# Designing a nanobody against an antibiotic biosynthesis monooxygenase

The target is an antibiotic biosynthesis monooxygenase from a Geodermatophilaceae bacterium: MIVVTAFAQVRPDSVDAARAALQRAQEATVTEDGCEAYRFYAAIDDPSAIVAVENWRDLPALQAHLQTPHVADLIGALQDLVVSPIDIQAYDATRVQLG

The starting binder is a nanobody of 124 residues: QVQLQESGGGLVQAGGSLRLSCAASEHTVILFNLGWFRQAPGKEREFVAAIAAVAGKTYYADSVKGRFTISRDNAKRTQYLQMSSLKPEDTAVYYCAATKNIFRPRGLGSYDYWGQGTQVTVSS

Predicted structure:
Amino acid sequence: MIVVTAFAQVRPDSVDAARAALQRAQEATVTEDGCEAYRFYAAIDDPSAIVAVENWRDLPALQAHLQTPHVADLIGALQDLVVSPIDIQAYDATRVQLG
Amino acid sequence: QVQLQESGGGLVQAGGSLRLSCAASEHTVILFNLGWFRQAPGKEREFVAAIAAVAGKTYYADSVKGRFTISRDNAKRTQYLQMSSLKPEDTAVYYCAATKNIFRPRGLGSYDYWGQGTQVTVSS
């Protein structure tokens, strides 16, 4: 399983535009083959600080996701709305049994 | 930490062809924009080509358009620069590079990871 976190700091005057673009991407992504979880969250104390939390079945599924039109559209919409490059981390992960 | 290693440099006659390879140490490189830069003696390092993680869009410096082709093989964690119709002015050390900055793949300052370089020499 591949776990991805993507952190974006949005310009304060662009939060509504960013959220609209993120909503479209989220709706399209959840139907993809190999998408096990995909959701955007805003910080409790800063609505412009946004993180994506994503689970992908495997690396090929994530690669296919990056080739979709809706990811290209998201990147195009966000490039002028963020204050800095998006911080993306990816992990090859195995679920740990808790409890 | 992504480590990058170039290979395929050498001496070639003008009009000839050469293919550079760049291998990455981590599979997560599929999330990165990948690029090639070059530095001739006495000159600043300059952009040559890039390939985006998203949709595989490619970018080229005007001086190499139509002659160079960048590609990537994510299964092998490797990018390639196919160079053809080589000219003496293409002589330089070629560096592969990678960045998580999914915006602006042409910017020299936006690249975080660099290889050690491979020499390409084009003789007349």

The site combines a helical stretch of the target, from L59 to Q79, with a loop carrying V82, P85 and I86 and a strand carrying I88. It is largely hydrophobic, with glutamines such as Q63 and Q67 supplying polar groups. The nanobody reaches it with all three binding loops, CDR1, CDR2 and CDR3. Residues are numbered sequentially along each chain, not by an antibody scheme.

All structures and binding effects here are computed predictions, not laboratory measurements. Each mutant is built on, and compared with, the baseline: the best design so far.

1. The first mutant is L31V/F103H. In CDR1, L31 rests against the target's L62 and L66, while F103 in CDR3 covers the target's I75, L78, Q79, V82 and I86. Is this mutant likely to gain or lose affinity? It is predicted to lose, and the starting design remains the baseline. No reliable pose emerges. A shorter side chain and a more polar ring could each weaken hydrophobic packing, but their effects cannot be separated.

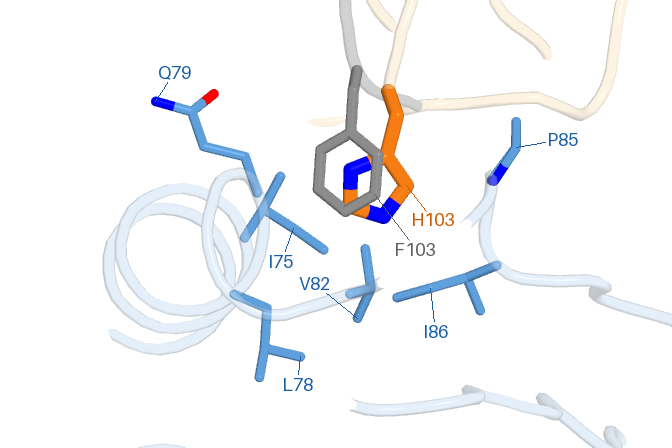
F103H is shown near target I75, L78, V82 and I86, with the old side chain in gray, the new one in orange and target residues in blue. Each close-up shows one of several predicted models, with close polar atoms joined by dashes; the description keeps to bonds found in a majority of the models.

2. A53L enlarges a CDR2 residue whose backbone hydrogen-bonds to target Q67. Is predicted binding better afterward, or not? It is worse, so alanine stays. The leucine keeps the bond and reaches target L66, but binder L31 loses target L62 and binder T28 loses target A90. The added bulk may push the neighboring CDR1 out of place.

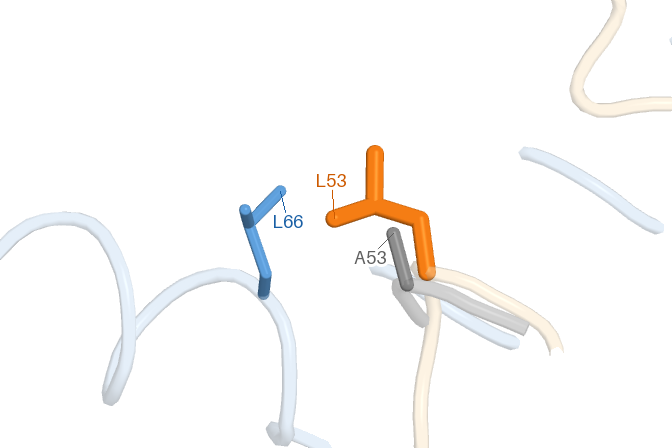
A53L is shown beside target L66.

3. F103M puts a flexible chain in place of the ring lying on target I75, L78, Q79, V82 and I86. Is modelled binding preserved? Yes, essentially, though without a gain the baseline stands. Methionine reaches the same residues except V82, and binder T28 slips off target A90. This patch appears to accept a sizable hydrophobic side chain even without a ring.

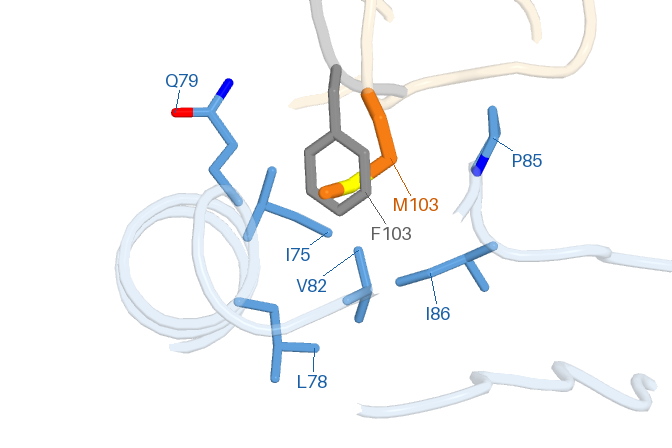
F103M is shown among target I75, L78, Q79, V82, P85 and I86.

4. V54N changes the CDR2 valine that sits against target V71 and A72. Does it cost anything in predicted binding? Yes, a great deal, and the mutant is set aside. It cannot be placed on the target with confidence. A plausible explanation is that asparagine's amide must shed water here, and these nonpolar side chains offer no hydrogen bonds in return.

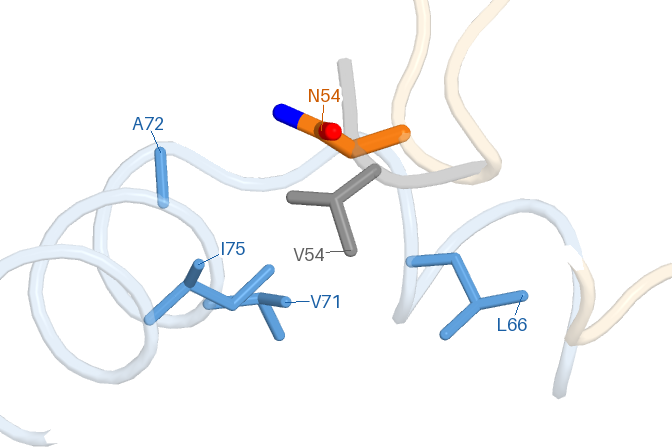
V54N is shown with target L66, V71, A72 and I75.

5. H27D brings a negative charge to CDR1, where histidine leans on target L59. Should we expect affinity to rise or fall? Probably neither: it holds in the prediction, and the baseline keeps H27. Aspartate also lies against target L59, which suggests that this contact depends little on which of the two side chains makes it.

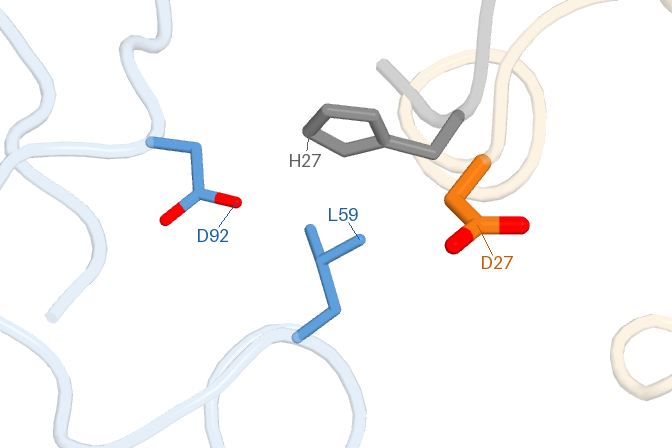
H27D is shown near target L59 and D92.

6. V54A trims the valine touching target V71 and A72 to a single methyl group. Does computed binding improve? No, it gets worse, and valine is retained. There is no trustworthy pose to inspect, but alanine is still nonpolar, so the likely problem is that it fills too little of the space against the helix.

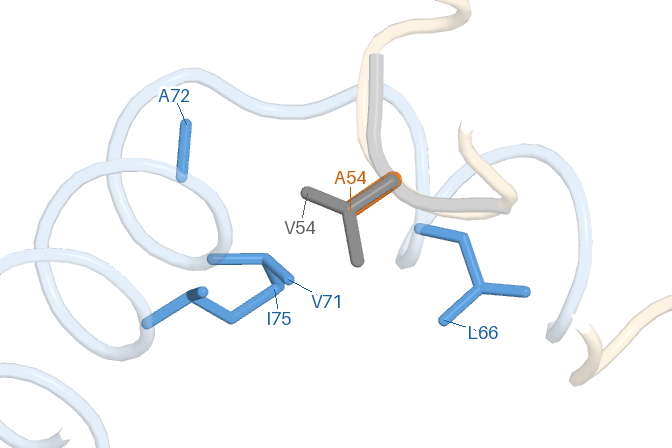
V54A is shown with target L66, V71, A72 and I75.

7. G56S/R104N alters two loops. G56 in CDR2 only grazes target Q67, and R104 in CDR3 has no consistent contact with the target. Is predicted binding preserved? It is preserved and improved, and both replacements enter the baseline. S56 hydrogen-bonds to target Q67 through both backbone and side chain, while N104 still has no regular partner. Binder L31 gains target L59 and Q63, and binder T28 loses target A90. The serine's bonds are a tempting explanation, but neither replacement is tested alone.

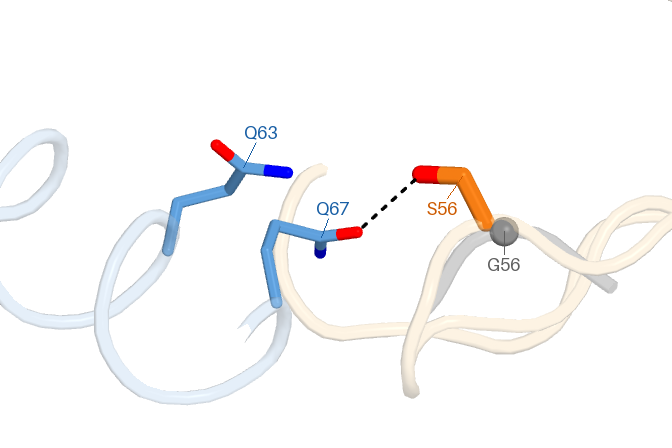
G56S is shown beside target Q63 and Q67.

8. Next comes S56A/K100H. In the new baseline, S56 bonds to target Q67, while K100 in CDR3 forms a salt bridge with target D87 and a hydrogen bond to the backbone of target I88. Is there a cost in modelled binding? Yes, a large one, so the pair is dropped. A56 keeps only the backbone bond, H100 hardly reaches target I88, and binder L31 loses target Q63. Both positions give up polar contacts for little in return, and either could account for the decline.

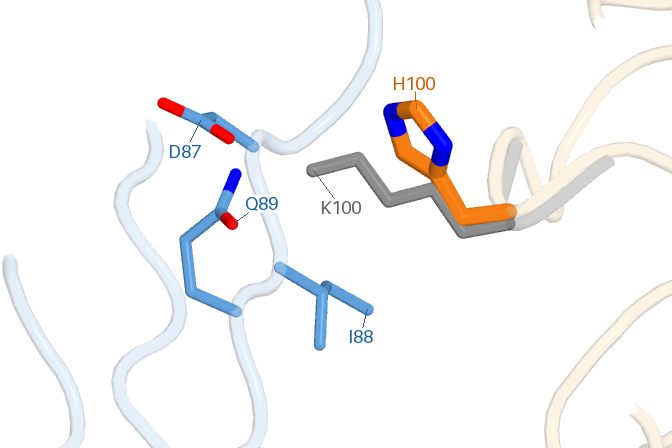
K100H is shown with target D87, I88 and Q89.

9. L31Y/S56H introduces two rings. L31 currently nestles among target L59, L62, Q63 and L66, and S56 bonds to target Q67. Is affinity likely to be gained or lost? A heavy loss is predicted, leaving the baseline as it is. Y31 keeps target L62 and L66 but trades L59 and Q63 for V4, I88 and A90. H56 touches target Q67 without the hydrogen bonds. The altered packing, the missing bonds or both may be responsible.

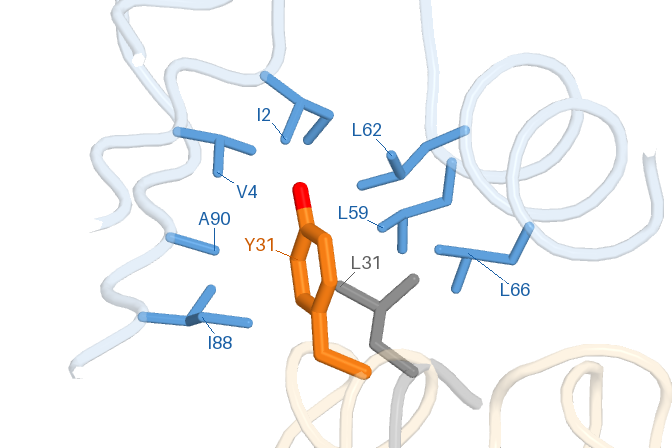
L31Y is shown among target V4, L59, L62, L66, I88 and A90.

10. L31M replaces that same leucine, in contact with target L59, L62, Q63 and L66, with an unbranched side chain of similar size. Is binding expected to be better? No, it comes out worse, and leucine stays. Methionine holds on to target L62 alone, and a new hydrogen bond from framework residue N74 to target Q63 does not make up the difference. Leucine's branched shape seems to matter along with its hydrophobicity.

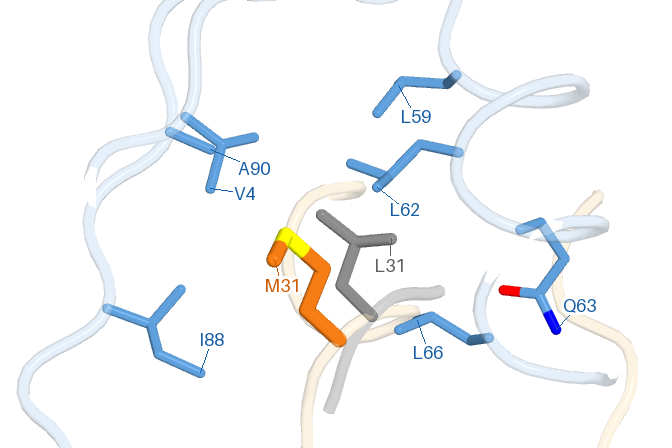
L31M is shown with target L59, L62, Q63 and L66.

11. V54I adds one carbon to the valine facing target V71 and A72. Is binding maintained in the prediction? No, it is reduced, so the baseline keeps valine. Isoleucine retains both contacts and extends to target L66 and I75, while binder L31 loses target Q63. The longer side chain may shift how the nanobody sits. With asparagine and alanine also faring worse, this spot seems selective for both size and chemistry.

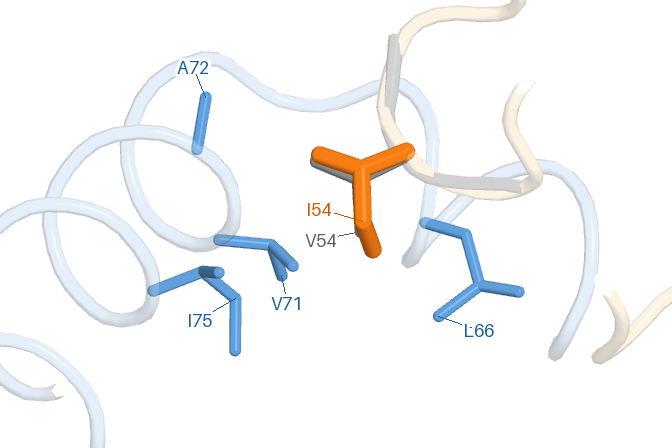
V54I is shown against target L66, V71, A72 and I75.

12. K100I puts a branched hydrocarbon where lysine pairs with target D87 and bonds to the backbone of target I88. Does that cost any predicted binding? No, it brings a gain, and I100 joins the baseline. The polar contacts are gone, and isoleucine lies against target I88. Salt bridges at a surface compete with water and often contribute little, so a well-fitted hydrophobic contact may be worth more here.

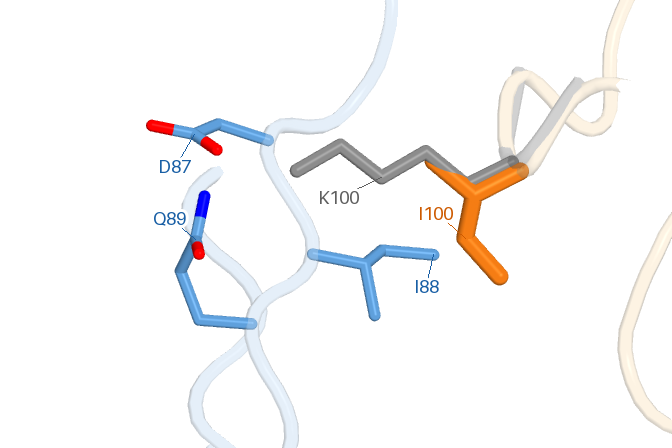
K100I is shown with target D87, I88 and Q89.

13. T28W/L31F places two aromatic residues in CDR1. T28 only brushes target L59, whereas L31 meets target L59, L62, Q63 and L66. Which way is affinity likely to move? It is predicted to fall sharply, and neither replacement is kept. F31 has the same partners as leucine, and W28 spreads over target I2, L59, A90 and D92, but binder I30 loses target L59 and Q63. Crowding of the loop is plausible, though it cannot be pinned on either ring.

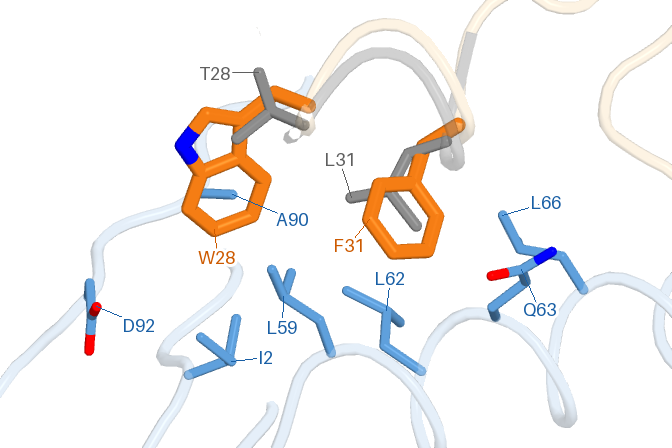
T28W and L31F are shown with target I2, L59, L62, Q63, L66, A90 and D92.

14. I100W exchanges the isoleucine resting on target I88 for tryptophan. Is modelled binding better, or not? It is worse, and I100 remains. Tryptophan touches target I88 and hydrogen-bonds to its backbone, yet binder N101 loses target P85 and binder F103 loses target V82. Making room for the large ring probably disturbs the rest of CDR3.

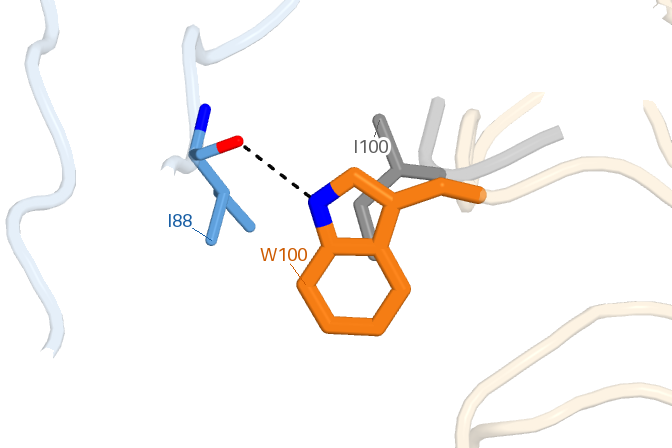
I100W is shown beside target I88.

15. I100L keeps the size of the side chain against target I88 but moves its branch point. Is computed binding preserved? No, it weakens, so isoleucine stays. Leucine makes only glancing contact with target I88. Branching next to the backbone, as in isoleucine, may be what places hydrophobic surface within reach of the strand.

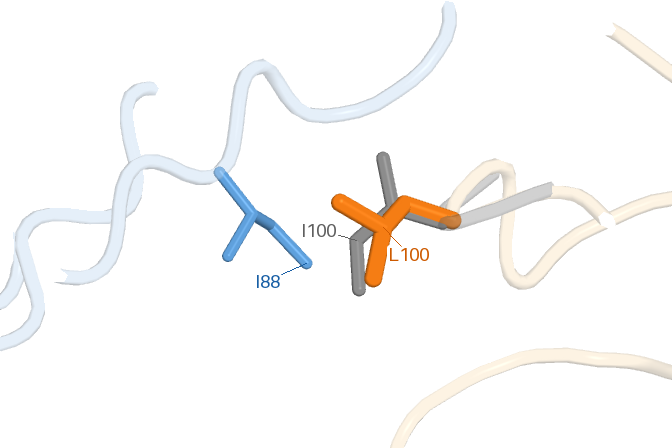
I100L is shown beside target I88.

16. L31W/F103Y enlarges residues in two loops. L31 adjoins target L59, L62, Q63 and L66, and in this baseline F103 lies on target I75, Q79, V82, P85 and I86. Does the pair carry a cost in predicted binding? Yes, a severe one, and the baseline is unchanged. No dependable pose is found, so contacts cannot explain the result. Tryptophan's bulk and tyrosine's hydroxyl are both possible causes.

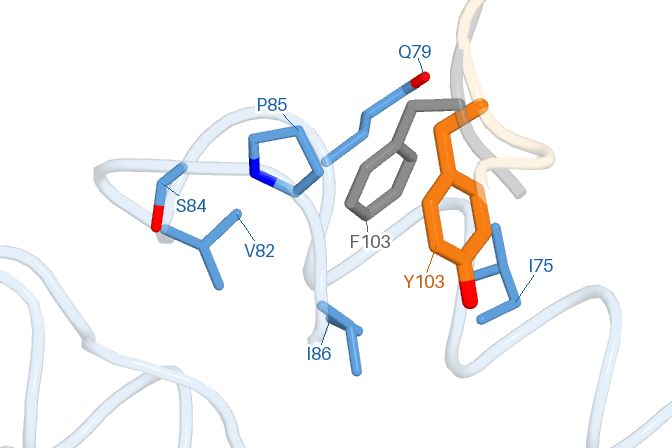
F103Y is shown near target I75, Q79, V82, P85 and I86, with the mutant laid onto the earlier design's pose.

17. I102Y puts an aromatic ring at a CDR3 position where isoleucine now touches target I75. Is this mutant likely to gain or lose affinity? It is predicted to gain, and it becomes the baseline. Tyrosine keeps target I75 and also meets L66 and I88. Its longer, flat side chain appears to span the hydrophobic surface between the target's helices and its strand, without displacing other contacts.

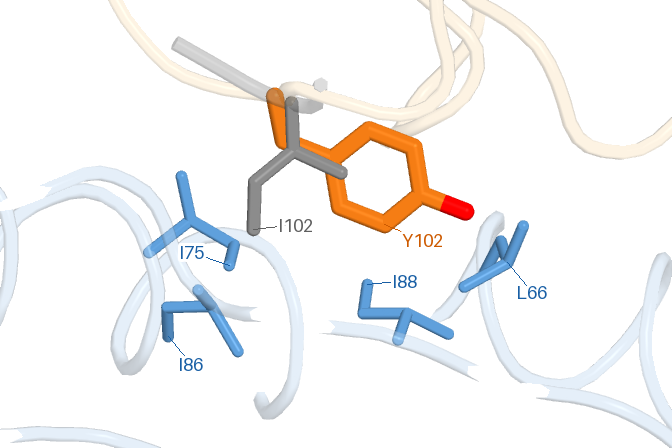
I102Y is shown among target L66, I75, I86 and I88.

18. F103Y, now on its own, adds a hydroxyl to the ring covering target I75, L78, Q79, V82, P85 and I86. Is predicted binding any better? No, it is worse, and phenylalanine is kept. Tyrosine loses target L78 and V82 while retaining the others. Since methionine is tolerated here in an earlier baseline, the likely difficulty is fitting a polar tip into a nonpolar patch.

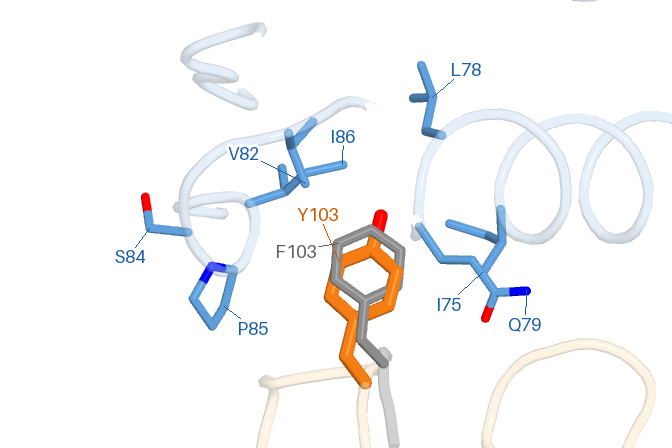
F103Y is shown with target I75, L78, Q79, V82, P85 and I86.

The best design overall carries G56S/K100I/I102Y/R104N. It is predicted to bind far better than the starting nanobody, and its interface is modelled with confidence.

Its sequence is: QVQLQESGGGLVQAGGSLRLSCAASEHTVILFNLGWFRQAPGKEREFVAAIAAVASKTYYADSVKGRFTISRDNAKRTQYLQMSSLKPEDTAVYYCAATINYFNPRGLGSYDYWGQGTQVTVSS

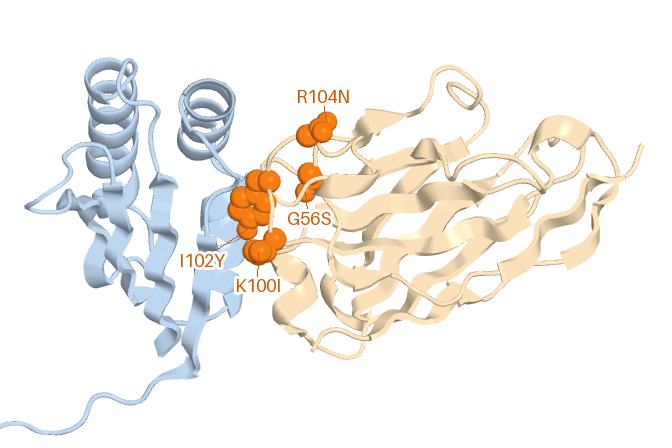
The whole final complex is shown with the target in pale blue, the binder in pale orange and the side chains that differ from the start as orange spheres.

Against this target, the predictions favor closely fitted hydrophobic side chains, supported by hydrogen bonds around target Q67. In CDR1, that means leucine at 31 against target L59, L62, Q63 and L66, with binder I30 alongside. Position 27 accepts either histidine or aspartate. In CDR2, they favor valine at 54 against target V71 and A72, flanked by backbone bonds from binder A53 to target Q67 and from binder A55 to target L66. Serine at 56 adds bonds to target Q67, although its benefit is seen only together with R104N.

In CDR3, the predictions favor isoleucine at 100 against target I88, even at the price of a salt bridge, and tyrosine at 102 across target L66, I75 and I88. Position 103 suits a large nonpolar side chain on the patch around target L78: phenylalanine, or methionine, which does about as well in the starting design.

The predictions argue against polar groups at binder positions 54 and 103, against shrinking 54, and against reshaping 31 or 100 even at similar size. They also discourage extra bulk at 53, 54 and 100, and probably in CDR1, where large rings are tried only in double mutants. A larger side chain often finds new contacts on this target, but it is disfavored when its neighbors lose theirs.